What an Arginine in a Loop Asks of a Nanobody

Picture an arginine on a protein's surface, set in a loop beside a glutamate: a long, positively charged side chain next to a negative one. Our talk is about the patch around that arginine, and about what a nanobody might place against it. The target is a pyridoxamine 5'-phosphate oxidase N-terminal domain-containing protein from the Terrabacteria group, and the sequence shown may be only one domain of it. All the structures and binding outcomes here were computed, not measured, and would need experiments to confirm them.

Target sequence: MPGLSDVQRGPSFHGFLAERHLATLTLVRSDGRPHVTPVGFTWSDDEECARVITWSGSVKARMLAAGPLEAAICQVDGGRWLTIEGNAEVSGDPAACRSAVEAYAVRYRPPKDRGPDRRVITVTAARLLGSTGLLYGS

Starting nanobody sequence: QVQLVESGGGLVQSGDSLRLSCTASGRTFNIVIMGWYRQAPGKRRELVADIQTSGRTYYADSVKGRFTISRDNTKDTVYLQMNSLKPEDTAVYYCNALYGYELKKYWGKGTQVTVSS

Co-folded model of the target and the binder:
């Protein structure tokens, strides 16, 4: 499996992550069973992480309130696909939430105002998988 | 950087058509979405239509069937054909480009479209 240092993350990679697509977020429960939901997300290349906005009442946020979990985000569009594997954590920090909401609004649309119930899930990438053109193309 | 130059706005009558165009210049190689937003006085800026490099399009419900967005990737130019214009379409129309790296949006200066009854 290619690690982050083995991929190019060029224009095709960044373009795919800026295109408006939904993805799946998989969280691995403490008993090993997956929890899978559709999400929007945004990629931060400098921080090598994906961010998912949600709210305190969601199952994904409640699962992560108990501690970090192994996670994967998979985005597919026809034959093009990308999976970000890593560790997920949740935060309600106002600055982190505001930053994630702003990024989400750029890629997608302004999200609902959740006030203090806003949460951000950060998946810190350990591995990237995907179609060859996205990982090794220009 | 990236600069966006709009053209094609003006004053027209209800039922008329207009065609807006917008050309991007500068470091354009990583522009993945181009489109049009509009802002009427006292209202928030709203997305009207956009088009991805792949040709995939989006239209706001208020303009579906009347507006058509198209893109010439060789010229980094986006077009908005606006048919059956209504007074409600009166707004400043802004060209927008989304740069893939760091999700950075660039904006044009806007072009006024005024539809009289």
């Amino acid at each position: 499996m290619p690690g982050l240092s083995d991929v190019q993350r060029g224009p095709s990679f960044h373009g795919f992550l800026a295109e408006r697509h939904l993805a799946t977020l998989t969280l691995v429960r403490s008993d090993g069973r997956p929890h899978v939901t559709p999400v929007g997300f945004t990629w931060s290349d400098d921080e090598e992480c994906a961010r998912v906005i949600t709210w305190s009442g969601s199952v994904k946020a409640r699962m992560l309130a108990a501690g970090p979990l192994e996670a994967a985000i998979c985005q597919v569009d026809g034959g093009r696909w990308l999976t970000i594997e890593g560790n997920a954590e949740v935060s309600g920090d106002p600055a982190a939430c505001r930053s994630a909401v702003e990024a989400y609004a750029v890629r997608y649309r302004p999200p609902k105002d959740r006030g203090p119930d806003r949460r951000v899930i950060t998946v810190t990438a350990a591995r990237l998988l995907g179609s060859t053109g996205l990982l090794y193309g220009s | 950087q990236v600069q966006l130059v709009e053209s094609g706005g003006g004053l027209v009558q209800s039922g008329d058509s207009l065609r807006l165009s917008c050309t991007a210049s500068g470091r354009t190689f990583n522009i993945v979405i181009m489109g049009w937003y509009r802002q009427a006085p006292g209202k928030r800026r709203e997305l009207v239509a956009d088009i991805q490099t792949s040709g995939r399009t989006y239209y706001a419900d208020s303009v579906k069937g009347r507006f058509t967005i198209s893109r010439d990737n060789t010229k980094d130019t986006v077009y908005l054909q606006m048919n059956s214009l209504k007074p409600e379409d009166t707004a400043v129309y802004y060209c927008n480009a989304l740069y893939g790296y760091e999700l950075k949006k660039y904006w044009g200066k806007g072009t006024q479209v005024t539809v009289s009854s």

Residues are numbered sequentially along each chain, not by an antibody scheme. The arginine is the target's R20, with E19 beside it. Around them the site offers helix residues P11, H14, G15, A18, V106 and R107, strand residues T42 and S44, and loop residues D45, D46 and R109. In the starting model, the binder's D50 in CDR2 formed a salt bridge with R20, and Y58 reached R109. F29 and N30 in CDR1 lay against P11, while V32 met G15 and A18. In CDR3, Y101 sat on H14 and D45, L103 on A18 and T42, and K105 on V106. The binder's E102 lay close to D46, a like charge. We made one edit per step, always to the best design so far.

The first step took Y58M, in CDR2. The tyrosine had packed against the target's R109 and hydrogen-bonded to it. Entry for Y58M: relative to the best design so far, predicted binding persisted about unchanged, so the edit was not carried forward. The methionine packed on R20 instead. Perhaps one arginine contact made up for the other, since a long, flexible side chain can still lie along an arginine.

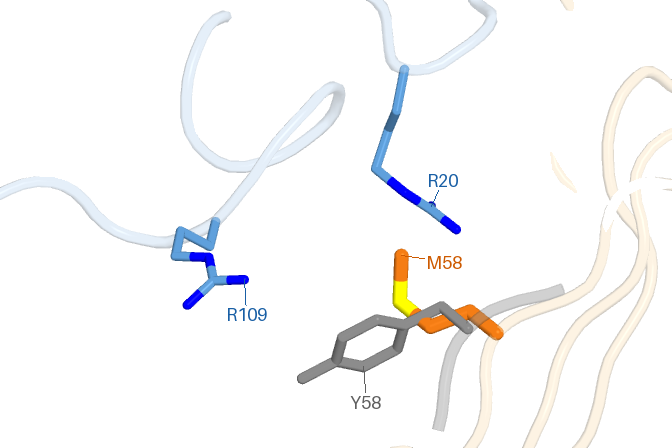
Close-up of Y58M with target residues R20 and R109; the old side chain is gray, the new one orange and the target's residues blue. Only one of the repeated predictions is pictured each time, with dashes for its possible hydrogen bonds; only those that persist from model to model count as bonds in the text.

Next came L103V, in CDR3, where the leucine had packed on the target's A18 and T42. L103V likely made the nanobody a much looser binder than the best design so far, which therefore stayed in place. The model gave no trustworthy placement for the valine, so we have no new contacts to read. Valine is smaller than leucine, and probably filled this largely apolar spot less well.

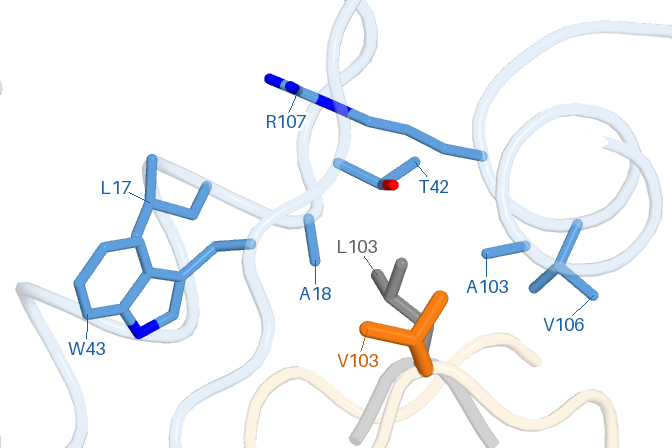
Close-up of L103V with target residues L17, A18, T42, W43, A103, V106 and R107.

The following step was S54T, in CDR2. The serine had made no steady contact with the target. Carrying S54T, the nanobody was probably a stronger binder than the best design so far, and it took over that title. The threonine came into light contact with E19 and R80. It keeps serine's hydroxyl and adds a methyl group, and that little extra reach may be what helped.

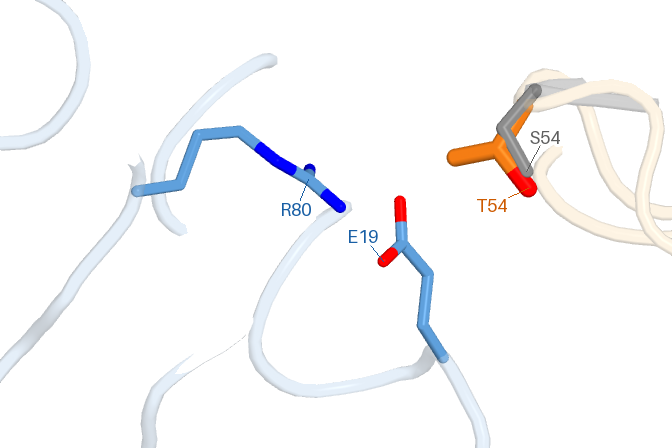
Close-up of S54T with target residues E19 and R80.

With T54 in place, we tried D50W. This was the aspartate holding the salt bridge to the target's R20. Binding-wise, the D50W variant was predicted to be badly impaired, and it was set aside. No reliable pose emerged for the tryptophan. The likely reason is charge: tryptophan is large and aromatic, but it has no negative charge to pair with the arginine.

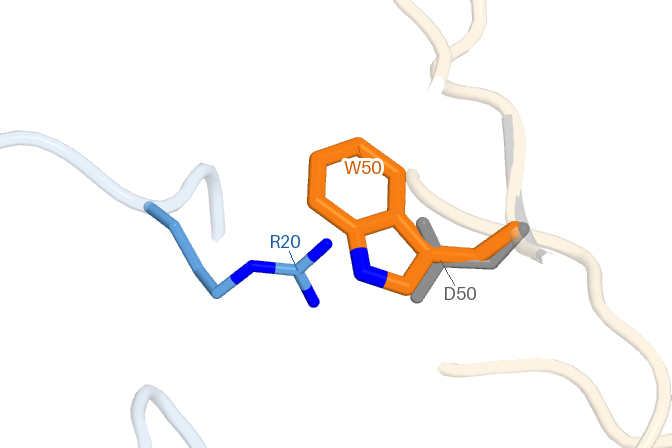
Close-up of D50W, laid onto the earlier design's pose, with target residue R20.

Then we turned to the tip of CDR3 with Y101S. The tyrosine now packed on the target's H14. Predicted binding strength for the Y101S variant seemed lower than for the best design so far, which was kept. The serine still packed on H14, so the contacts alone don't explain the loss. Serine does offer far less surface than tyrosine, but that is only a partial hint.

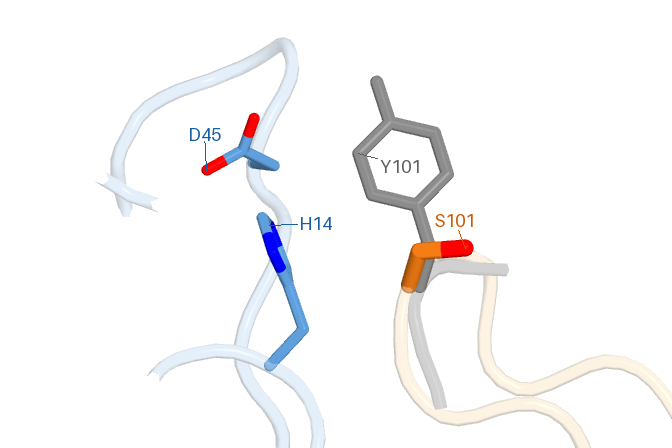
Close-up of Y101S with target residues H14 and D45.

We went back to the CDR3 leucine with L103T. In the current model, L103 packed on A18, T42, V106 and R107 of the target. Entry for L103T: relative to the best design so far, binding was predicted to deteriorate sharply, and the leucine stayed. The threonine had no dependable placement. Like valine it is smaller than leucine, and it is also more polar, so it was probably a poorer filler for the same spot.

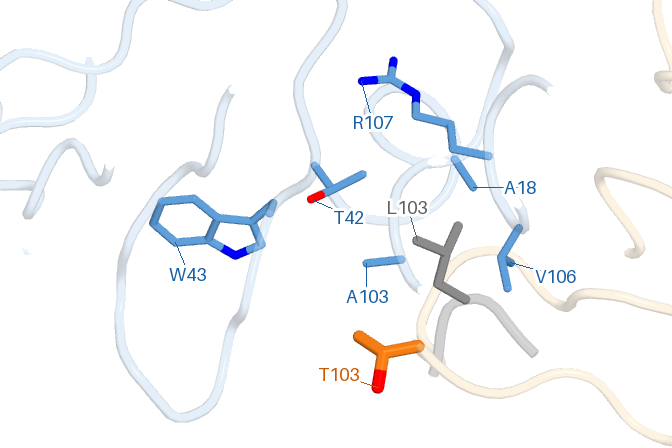
Close-up of L103T with target residues A18, T42, W43, A103, V106 and R107.

The next step was G100R, also in CDR3. The glycine, with no side chain to speak of, had only grazed the target's H14 and A18. G100R likely made the nanobody a far looser binder than the best design so far, and it was dropped. The arginine's position could not be modelled with confidence. A long side chain had to go where there had been almost nothing, so crowding is a fair guess.

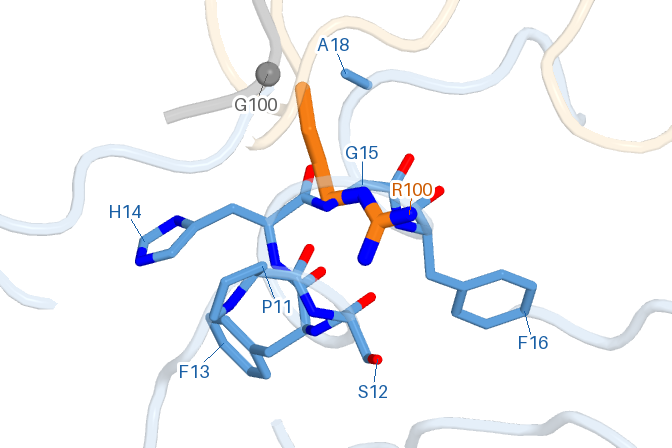
Close-up of G100R, laid onto the earlier design's pose, with target residues P11, S12, F13, H14, G15, F16 and A18.

Would something smaller and uncharged do at that position? G100V asked the question, replacing the same glycine with its light touches on H14 and A18. Carrying G100V, the nanobody was probably a much weaker binder than the best design so far, so the glycine remained. Again there was no pose to rely on. Valine is compact but still bulkier than glycine, which fits the idea of crowding.

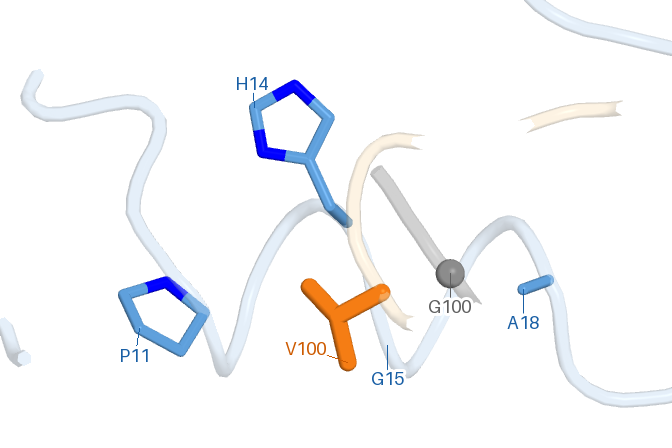
Close-up of G100V with target residues P11, H14, G15 and A18.

Y101Q came next, replacing the tyrosine that packed on the target's H14. Binding-wise, the Y101Q variant was predicted to be strongly impaired, and the tyrosine was retained. The model was unsure where the glutamine belonged, so no contacts explain the result. Glutamine does lack the aromatic ring, but we can't say that this was the cause.

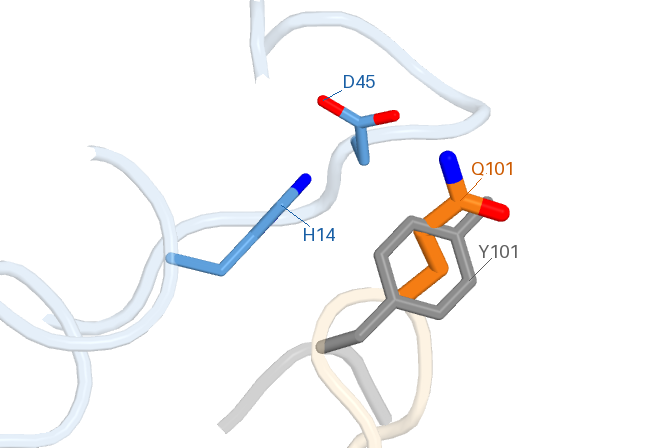
Close-up of Y101Q with target residues H14 and D45.

From there we moved to CDR1 and I33R. The isoleucine had lightly touched the target's A18 and R20. Predicted binding strength for the I33R variant seemed higher than for the best design so far, so R33 was carried forward. Its side chain packed on R20, despite the like charge, and hydrogen-bonded to the backbone of V106 and R107. Elsewhere, Q52 gained packing on E19, Y58 a hydrogen bond to R109, and Y101 packing on D45. V32 lost its packing on A18 and E19, and L103 its packing on V106. The new backbone hydrogen bonds probably outweighed the repulsion between the two arginines.

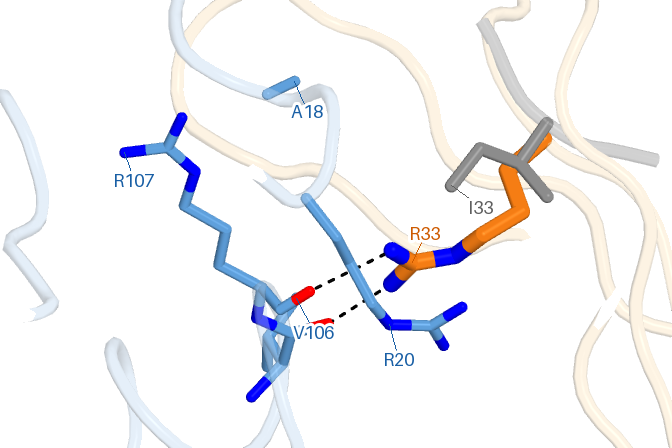
Close-up of I33R with target residues A18, R20, V106 and R107.

The following step was L98W, near the start of CDR3, where the leucine had just brushed the target's A18 and V106. Entry for L98W: relative to the best design so far, predicted binding deteriorated heavily, and the edit was discarded. The tryptophan could not be placed with confidence. It is much larger than leucine, so it may simply have had too little room.

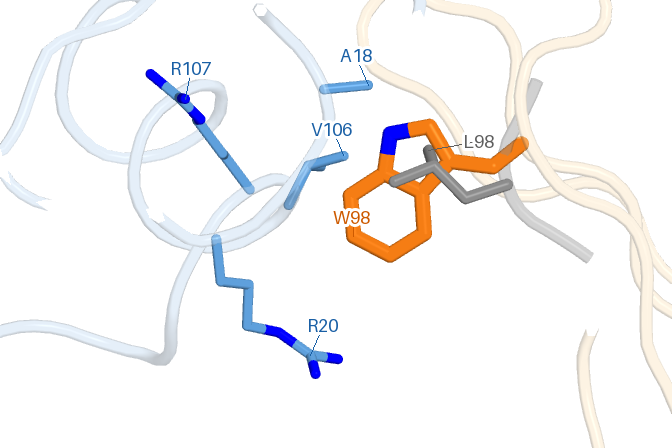
Close-up of L98W with target residues A18, R20, V106 and R107.

F29L was next, in CDR1. The phenylalanine had packed on the target's P11. F29L likely made the nanobody a much looser binder than the best design so far, and F29 was kept. No clear pose came back for the leucine. Aromatic rings often stack well against proline, and leucine, though greasy, has no ring to offer.

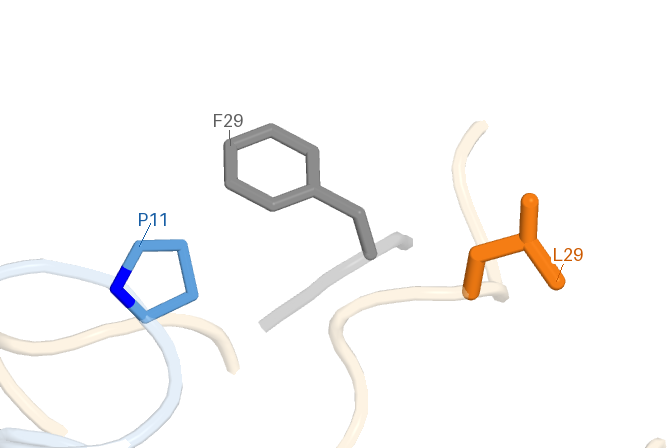
Close-up of F29L with target residue P11.

G100R then returned, this time with R33 as well as T54 in the background. The glycine was still only grazing H14 and A18. Carrying G100R, the nanobody was again probably a far weaker binder than the best design so far, which did not change. Now the arginine could be placed: it packed on P11, H14 and G15 and hydrogen-bonded to the backbone of P11. Meanwhile V32 lost its packing on G15, and Y101 its packing on D45. The large side chain may have displaced its neighbors, at a cost its own contacts did not repay.

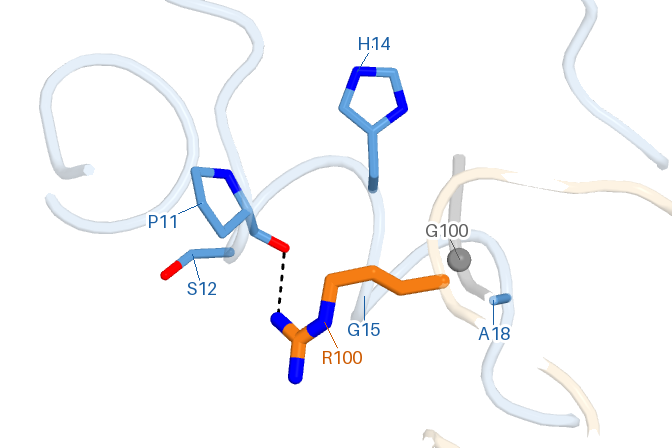
Close-up of G100R with target residues P11, S12, H14, G15 and A18.

At the far end of CDR3 we tried K105Q, where the lysine had packed on the target's V106. Binding-wise, the K105Q variant was predicted to be improved, and it became the best design so far. The glutamine kept the packing on V106. Nearby, E102 gained a hydrogen bond to S44 and packing on D46. Removing a positive charge that sat against an apolar valine may have helped.

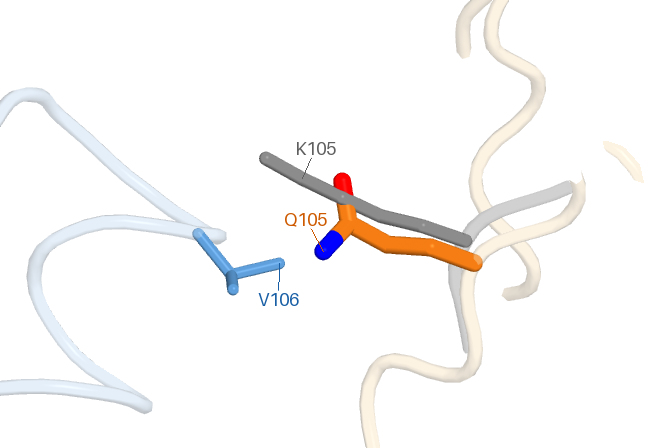
Close-up of K105Q with target residue V106.

With Q105 in place, R33E tested the opposite charge in CDR1. R33 packed on R20, a like charge, and hydrogen-bonded to the backbone of V106 and R107. Predicted binding strength for the R33E variant seemed far lower than for the best design so far, so the arginine stayed. The glutamate had no reliable pose. Charge alone would have favored glutamate beside R20, so the arginine's backbone hydrogen bonds were probably worth more.

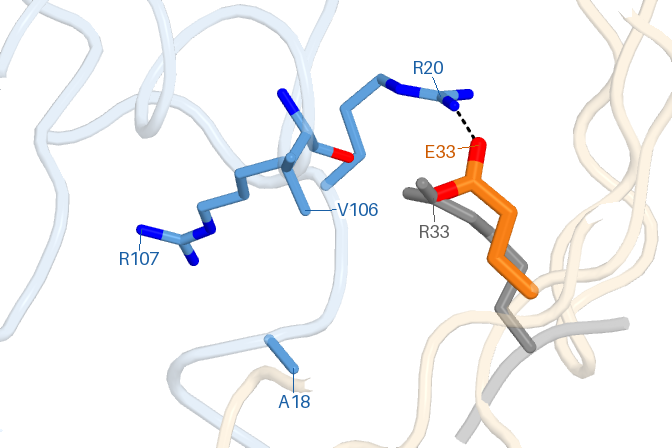
Close-up of R33E with target residues A18, R20, V106 and R107.

Back in CDR2, D50Y replaced the aspartate that paired with the target's R20. Entry for D50Y: relative to the best design so far, binding was predicted to deteriorate severely, and D50 was kept. The tyrosine only skimmed R20. Y58 gained packing on R20, but R33 lost its contact there, and T54 its packing on E19. As with tryptophan, the missing negative charge is the likeliest reason.

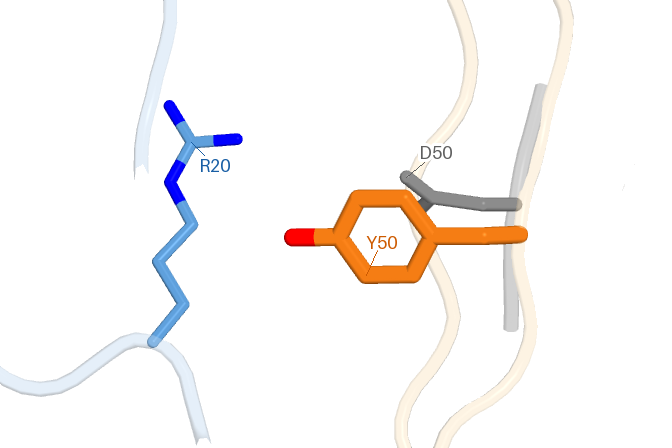
Close-up of D50Y with target residue R20.

Y101N was the next edit. The tyrosine now packed on the target's H14 and D45 and hydrogen-bonded to D46. Y101N likely made the nanobody neither a clearly tighter nor a clearly looser binder than the best design so far, so Y101 was kept. The asparagine packed on H14 alone, and E102 lost its hydrogen bond to S44. The contacts don't explain why losing so much cost so little.

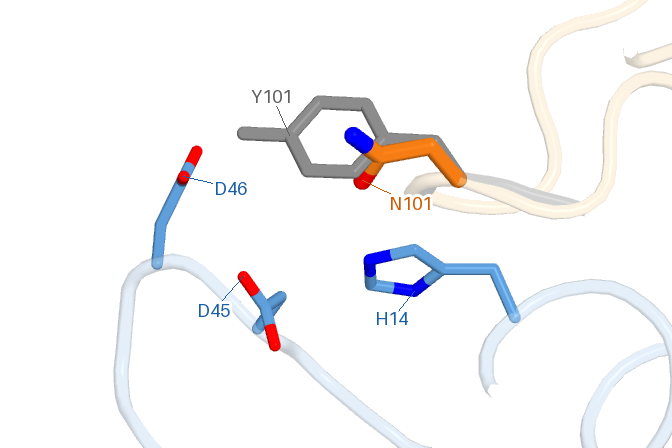
Close-up of Y101N with target residues H14, D45 and D46.

That was the end of the series. The overall best was the design carrying S54T, I33R and K105Q, and its binding was predicted to be far stronger than the starting nanobody's.

Final nanobody sequence: QVQLVESGGGLVQSGDSLRLSCTASGRTFNIVRMGWYRQAPGKRRELVADIQTTGRTYYADSVKGRFTISRDNTKDTVYLQMNSLKPEDTAVYYCNALYGYELKQYWGKGTQVTVSS

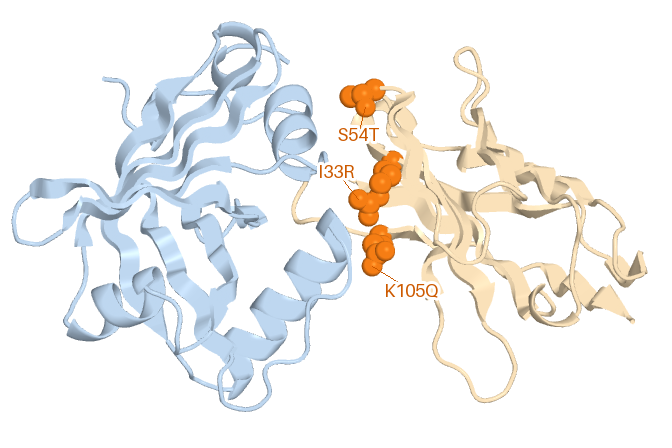
The whole final complex, with the target in pale blue, the binder in pale orange, and the side chains that differ from the start as orange spheres.

So what does this target seem to want? The predictions favor a negative charge at position 50, facing R20, since both aromatic replacements lost heavily. At 33 they favor an arginine that can reach the backbone of V106 and R107; a glutamate there is one to avoid. At 103 they favor leucine among A18, T42, A103 and R107, rather than the smaller valine or threonine. At 29 an aromatic ring against P11 looks better than leucine.

Position 100 is best left as glycine, because both a long and a compact side chain were predicted to do badly, and tryptophan at 98 is best avoided too. Two gentler changes also look worthwhile: threonine at 54, near E19, and an uncharged glutamine at 105, against V106.

Some positions remain open. At 58, tyrosine and methionine came out about level. At 101, tyrosine is the safer choice: serine and glutamine lost ground, while asparagine held level, but in a later background, so the comparison isn't clean. Whether any of these nanobodies truly binds is a question for the bench.